Sequence variants of a minibinder against PaaJ

The target is phenylacetate-CoA oxygenase subunit PaaJ from Bacillales.

Target sequence: MTRKQKPIVNESDGETSDRNTADKAFEVRVALREVKDPEIPTLSLEDLGMVYDIIVDHQTVHVQLLPTFVGCPAQEFIRNQVLKRLDEIDGVNHADVTFVMDVPWTSERITETGRAKLEEFGIAPPPARFAPDYKPQCPYCEAHNSDVVSLFGPTACRAVYYCKNCKQPFEGMKFV

Starting binder sequence: DWVIRFIRFREKEHSKTMKQLFEQHEKNGGGNEEEREIFYLVMKLFQKKFLEFVIRILRISLQ

Structure prediction before any mutation:
């Protein structure tokens, strides 16, 4: 590749086209950090590991998302917020967003940043692996001295615990 | 449209959990003093979290 090549981009322009595609996909991924979960407003879709894939074809962008819960009524809102953000990116003429239903979202997809934001919001992050006797660290006092109160919290993905150290109940995400 | 559906979805989850907690509490005969205090704190947490959720979702719909 040389800088003397024509500036007109052709879909089959080898290495330069691949680098421009990868650069655009990275730009999109960074932009998606601005799209927040409607329940936890500091938590982005990227933090939750909901971004499955970003496919760039010239000036067309396809974003594939994983739903954390199938049939969630907020999916349309999330889709529209992603589309709105993609419209703000220079060089994106067409965008679509789909929820991929045949690949399950798993709690292992939550990023380290997402885990920190969950704790700041008062929700214990999920365990790294399934453990039926799992008892999380308290997000308020950081003690490891809690009991399970309910395996059914405010949502299907959460449980309720009681910290015996600070004597406060708290939510935790379950391994999924 | 999605706002009402989302609030109703979460309301159903909330009611299911509240019912389960109440039933467990009754089976335990109300528990000892500490268990009653835990039950009270958990019920307060659920009510607070549900109200906060409703307010948050409604604020989004007004944007």
């Amino acid at each position: 590749m040389t800088r003397k090549q024509k500036p007109i981009v052709n879909e089959s322009d080898g290495e330069t086209s691949d680098r421009n595609t990868a650069d655009k996909a990275f730009e999109v991924r960074v932009a998606l950090r601005e799209v927040k979960d409607p329940e936890i407003p500091t938590l982005s879709l990227e933090d939750l590991g909901m971004v499955y894939d970003i496919i760039v074809d010239h000036q067309t962008v396809h974003v594939q998302l994983l739903p954390t819960f199938v049939g969630c009524p907020a999916q349309e809102f999330i889709r529209n917020q992603v589309l709105k953000r993609l419209d703000e990116i220079d060089g994106v003429n067409h965008a679509d967003v789909t929820f991929v239903m045949d690949v399950p979202w798993t709690s292992e997809r939550i990023t380290e940043t997402g885990r920190a934001k969950l704790e700041e919001f008062g929700i214990a992050p999920p365990p790294a692996r399934f453990a039926p006797d799992y008892k999380p660290q308290c997000p308020y006092c950081e003690a490891h001295n809690s009991d399970v109160v309910s395996l059914f919290g405010p949502t299907a993905c959460r449980a309720v615990y009681y910290c015996k150290n600070c004597k406060q109940p708290f939510e935790g995400m379950k391994f999924v | 449209d999605w706002v009402i559906r989302f609030i109703r979805f979460r309301e159903k989850e909330h009611s299911k959990t509240m019912k389960q907690l109440f039933e467990q509490h009754e089976k335990n005969g109300g528990g000892n003093e500490e268990e009653r205090e835990i039950f009270y704190l958990v019920m307060k947490l659920f009510q607070k979290k549900f109200l906060e959720f409703v307010i948050r979702i409604l604020r989004i719909s007004l944007q």

All structures and effects on binding described here are computed estimates, not experimental measurements.

Variant 1. W2V/K49Y/I60A, set against the starting sequence, is predicted to be an equivalent binder. In binder helix 1, V2 gives up target A74 for E76, while binder V3 and F6 gain contact with target F77. In helix 2, Y49 rests against target E171, and A60 loses target P38 and only grazes F77. Neighboring side chains may compensate for the smaller residues at positions 2 and 60. The starting sequence remains the parent sequence.

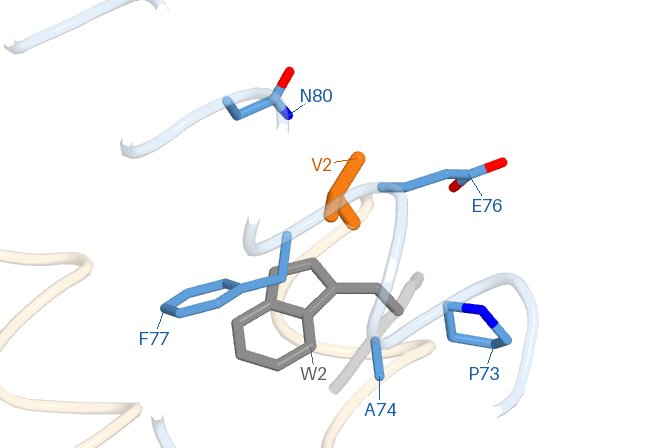
W2V beside target A74, E76 and F77, with the old side chain gray, the new one orange and target residues blue. These views use one predicted model apiece and draw its polar contacts as dashes; the discussion ignores those that don't recur across predictions.

Variant 2. The prediction for I38P/F46Y/I60T is greatly impaired binding. In the parent, these helix 2 residues make nonpolar contacts: I38 with target Y162, F46 with target G153, P154 and V160, and I60 with target P38 and F77. The variant cannot be placed reliably on the target, so its contacts offer no explanation. Proline may distort the helix, and the added hydroxyls may suit these surfaces poorly. The parent is kept.

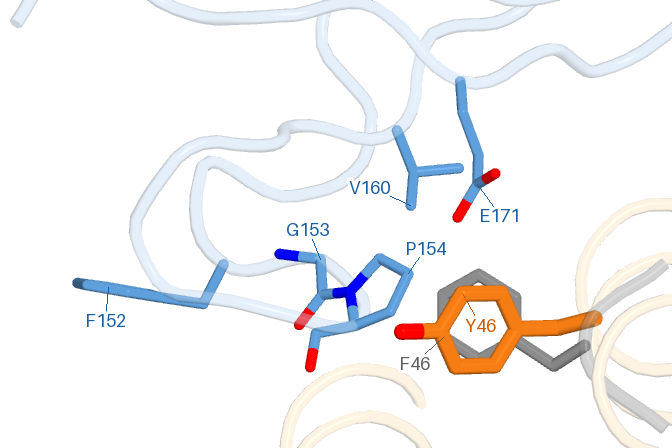
F46Y near target G153, P154 and V160.

Variant 3. Introducing L41V/K49D gives a predicted decline in binding. V41 still touches target P169 and adds Y162, although binder V42 loses P169. At position 49, a lysine that only brushes target F121 and E171 becomes an aspartate close to the negatively charged E171. Repulsion is a plausible cause, but it cannot be separated from the effect of V41. Neither replacement is retained.

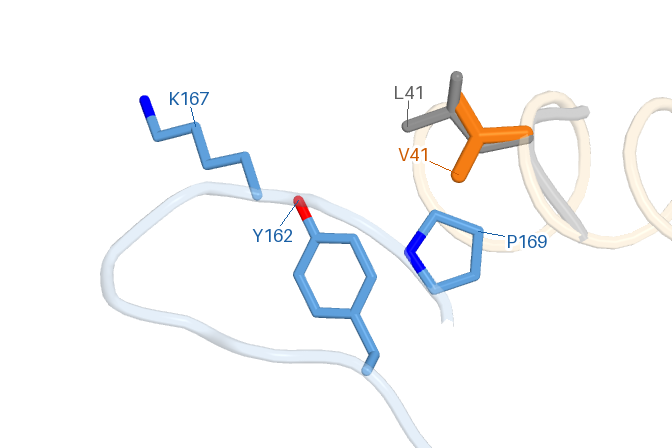
L41V beside target Y162, K167 and P169.

Variant 4. E13L/Q20R/R56Y is a weaker predicted binder than the parent sequence. L13, like the glutamate before it, makes little contact, and R20 adds hydrogen bonds to the backbone of target F152 and G153. In helix 2, Y56 lies against target P38 and P41 but lacks the arginine's hydrogen bond to the backbone of target E39. That loss, with several lost helix 1 contacts, may outweigh the gains. The parent stands.

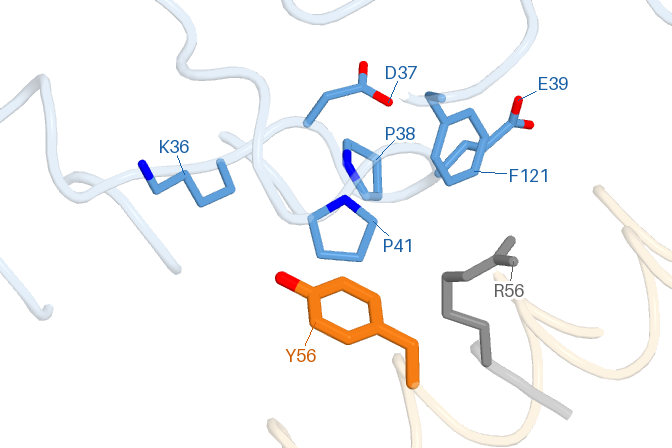
R56Y beside target P38, E39 and P41.

Variant 5. Modelling of R10Q/I38M indicates essentially unaltered binding. In helix 1, Q10 exchanges the salt bridge with target E39 for a hydrogen bond, and bonds to the target backbone at A156 instead of P154. M38 preserves the contact with target Y162, and binder E34 gains a salt bridge with target K167. A neutral side chain that bonds to both target loops thus appears tolerable at position 10. The parent is unchanged.

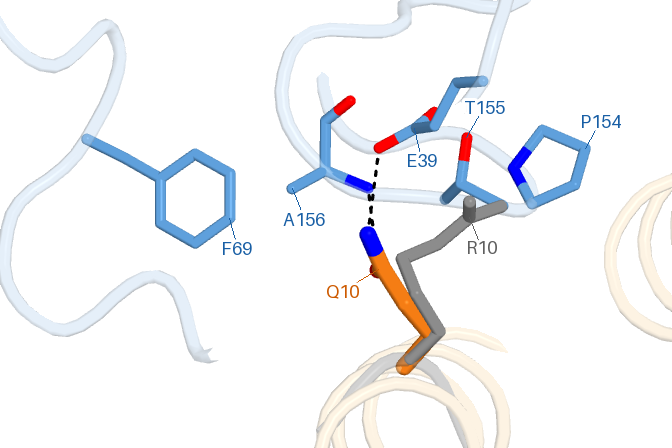
R10Q among target E39, P154, T155 and A156.

Variant 6. With W2P/K49R, the computed result is an improvement in binding. R49 forms a salt bridge with target E171, lies against F121 and hydrogen-bonds to its backbone, despite the nearby positive charge of target R158. Its guanidinium group can evidently span partners that lysine hardly reaches. P2, at the helix start where proline is easily accommodated, touches target E76 and leaves F77 to binder V3 and F6. The contacts point to R49, although it is not tested alone. This variant becomes the parent sequence.

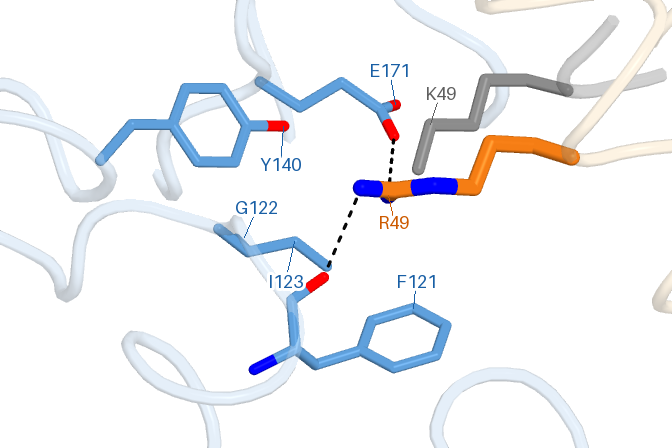
K49R beside target F121, G122 and E171.

Variant 7. F53L/R56K, set against the new parent, is predicted to be a much weaker binder. L53 keeps the phenylalanine's contacts with target P38 and E39. K56 stays against target P41, but bonds to the backbone of D37 in place of P38 and E39. Positive charge alone therefore may not suffice here, since arginine offers more hydrogen-bond donors to the loop. The smaller residue at position 53 may also contribute. Both replacements are discarded.

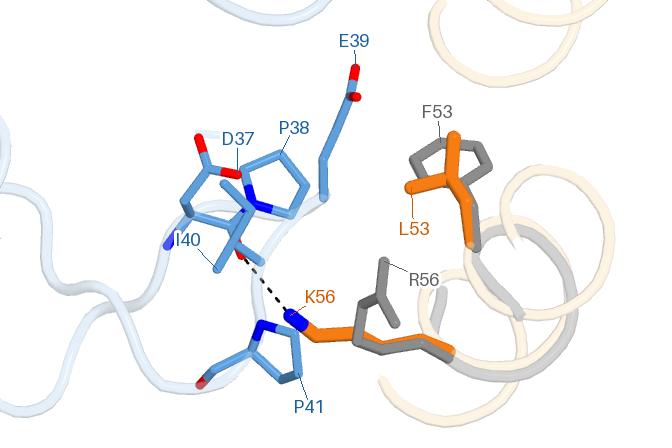
R56K and F53L along target D37, P38, E39 and P41.

Variant 8. The prediction for F46Y/R49M/F53V is severely impaired binding. Y46 retains target P154 and V160 and adds a hydrogen bond to the F152 backbone. M49 still touches target E171 but can form neither the salt bridge nor the bond to F121. V53 loses target P38, as does binder I57. These losses along helix 2 probably dominate, although a cost from tyrosine, also present in variant 2, remains possible. The parent is kept.

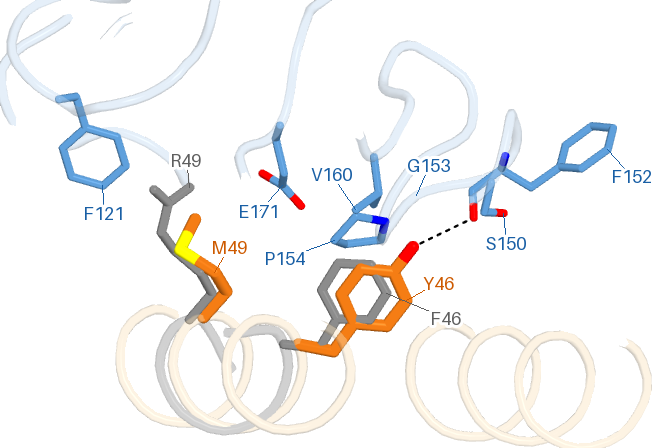
F46Y and R49M near target F121, F152, P154, V160 and E171.

Variant 9. Introducing V3T/T17N gives a predicted improvement in binding. T3 largely withdraws from target F77. N17 keeps the threonine's hydrogen bond to the backbone of target G153 and adds contact with F152. Binder Q20 and L21 also meet F152, and binder E13 bonds to the backbone of target A156. Helix 1 seems to seat more closely on this loop, outweighing lost helix 2 contacts with target P169. Both replacements are carried forward.

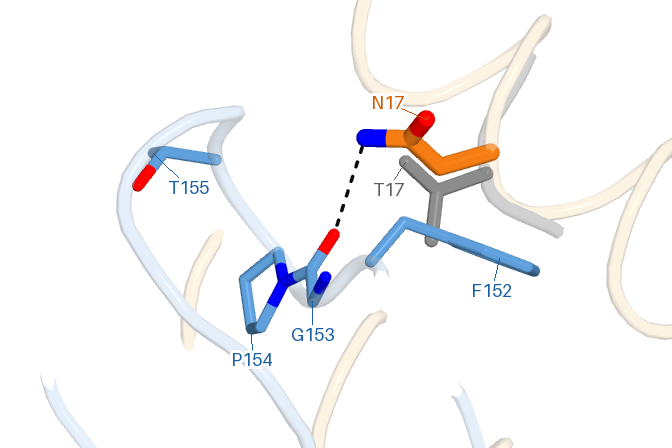
T17N beside target F152, G153 and P154.

Variant 10. F6L/N17S/V42T and the parent sequence are equivalent binders in the model. In helix 1, L6 trades target P38 for P73 while keeping A74 and F77. In helix 2, T42 touches target V149 rather than V160. S17 maintains the bond to target G153 but loses F152, as do binder L21 and F46. The thinner coverage of F152 may cancel a gain elsewhere. The parent is unchanged.

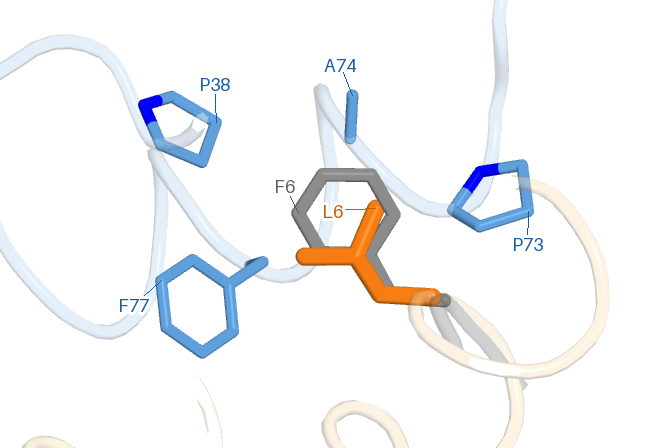
F6L among target P38, P73, A74 and F77.

Variant 11. Modelling of N17Y/Q24R/R49N indicates impaired binding. The bulky Y17 covers target F152, G153 and P154, but the binder shifts, and its R10 and E13 lose their bonds to that loop's backbone. R24 forfeits the glutamine's bond to the backbone of target V149. The short, neutral N49 loses target F121 and the salt bridge with E171. Any of the three could be responsible, and none is retained.

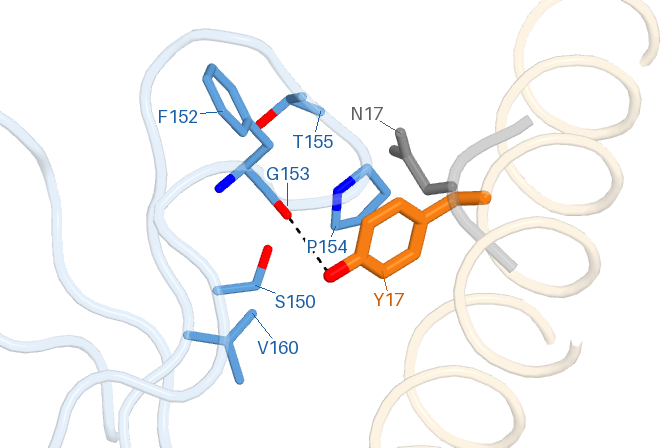
N17Y beside target F152, G153 and P154.

Variant 12. With F6L/Q20R/V42T, the computed result is an improvement in binding. L6 again meets target P73, A74 and F77, and T42 meets target V149. R20, like the glutamine it replaces, rests on target F152. Relative to variant 10, this sequence keeps N17 and adds R20, and binder L21 and F46 hold on to F152. Fuller coverage of that ring may explain the difference, although R20 also appears in the unfavorable variant 4. This becomes the parent sequence.

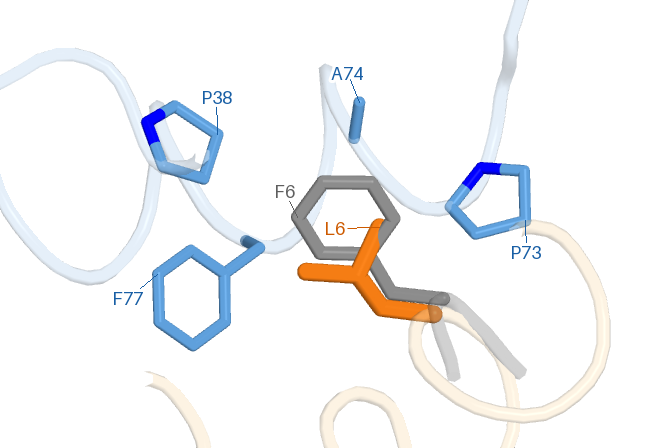
F6L near target P73, A74 and F77.

Variant 13. E13D/E52R, set against this parent, is predicted to be a weaker binder. Binder position 52 is peripheral, with glutamate only grazing target F121 and arginine making no stable contact. D13 keeps the negative charge but loses the bond to the backbone of target A156 and most contact with T155, while binder R10 loses its bond to target P154. Aspartate is probably too short to reach this loop. The parent stands.

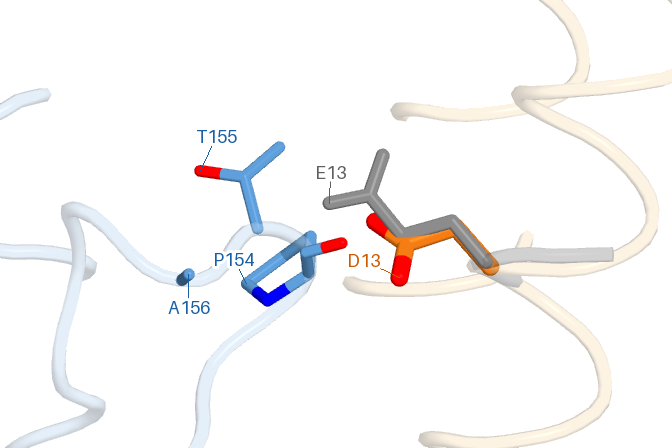
E13D beside target P154, T155 and A156.

Variant 14. The prediction for R10G/F53M is impaired binding. Glycine removes the salt bridge with target E39 and the contacts with P154 and T155, and binder E13 also releases target T155 and A156. Unlike glutamine in variant 5, it offers no substitute bonds and may loosen the helix. M53 keeps target E39 but loses P38, which could add to the decline. Neither replacement is retained.

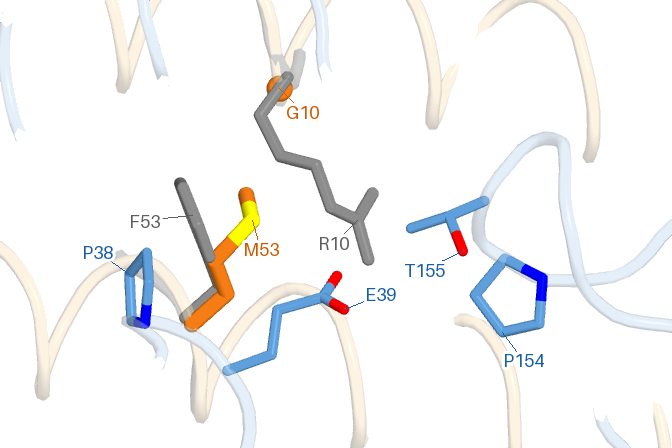
F53M and R10G near target P38, E39, P154 and T155.

Variant 15. Introducing I57V/Q63D gives no appreciable shift in predicted binding. Near the end of helix 2, V57 keeps target F77 but loses P38, and binder I60 gains target Q81. The terminal D63 hydrogen-bonds through its backbone to target K84, which the glutamine only brushes. These small exchanges at the interface edge appear to balance. The parent is kept.

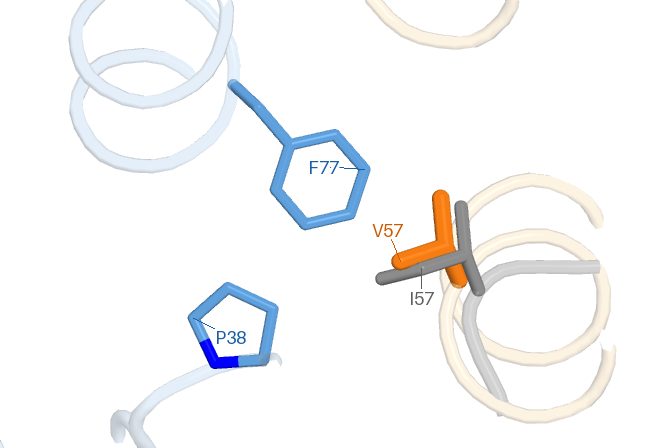
I57V beside target P38 and F77.

Variant 16. I38V/R49N/R56M is a far weaker predicted binder than the parent sequence. V38 preserves the contacts with target V149 and Y162. N49 hydrogen-bonds to target E171 but loses the salt bridge, F121 and P154. M56 retains target P41 but cannot bond to the backbone of P38 and E39. Removing both arginines probably costs helix 2 its main polar anchors, consistent with variants 7, 8 and 11. The variant is discarded.

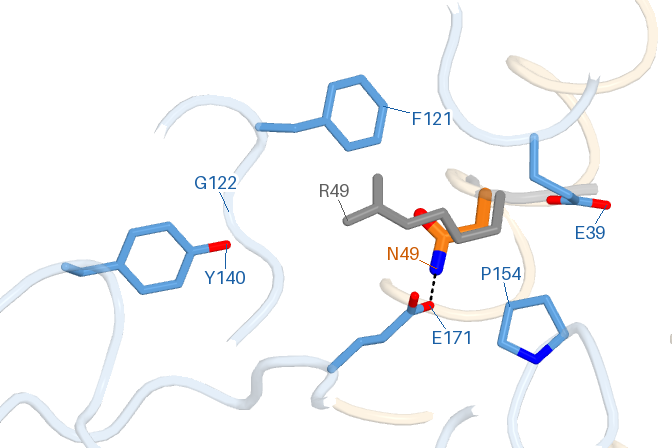
R49N near target F121, P154 and E171.

The best design is variant 12, which carries W2P/V3T/F6L/T17N/Q20R/V42T/K49R. It has a confidently modelled interface and is predicted to bind far better than the starting sequence.

Final binder sequence: DPTIRLIRFREKEHSKNMKRLFEQHEKNGGGNEEEREIFYLTMKLFQKRFLEFVIRILRISLQ

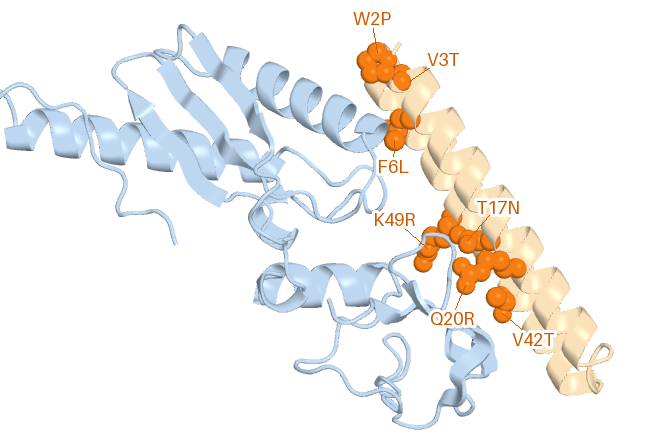
The final complex, with the target pale blue, the binder pale orange and side chains that differ from the start as orange spheres.

Because every variant combines replacements, preferences at single positions are inferences. The predictions most consistently favor two arginines on binder helix 2: R49, linking target E171 to F121, and R56, bonding to the backbone of target P38 and E39. On helix 1, they favor polar side chains with enough reach to engage the target loop from F152 to A156. These are arginine or perhaps glutamine at position 10, which also engages target E39, glutamate at 13 and asparagine at 17.

The predictions also favor nonpolar coverage around these bonds. Binder F46, L21 and the R20 side chain cover target F152, and binder F53 covers target P38. Leucine or phenylalanine at position 6, with I57 and I60, meets target F77, while binder I38 and L41 meet target Y162 and P169. Positions 2, 3, 57, 60 and 63 appear more tolerant of change.

Replacements to avoid, judging by the unfavorable predictions they accompany, are an acid or a loss of arginine at 49, any tested substitute for F53 or R56, glycine at 10, aspartate or leucine at 13, tyrosine at 17 or 46, and proline within helix 2.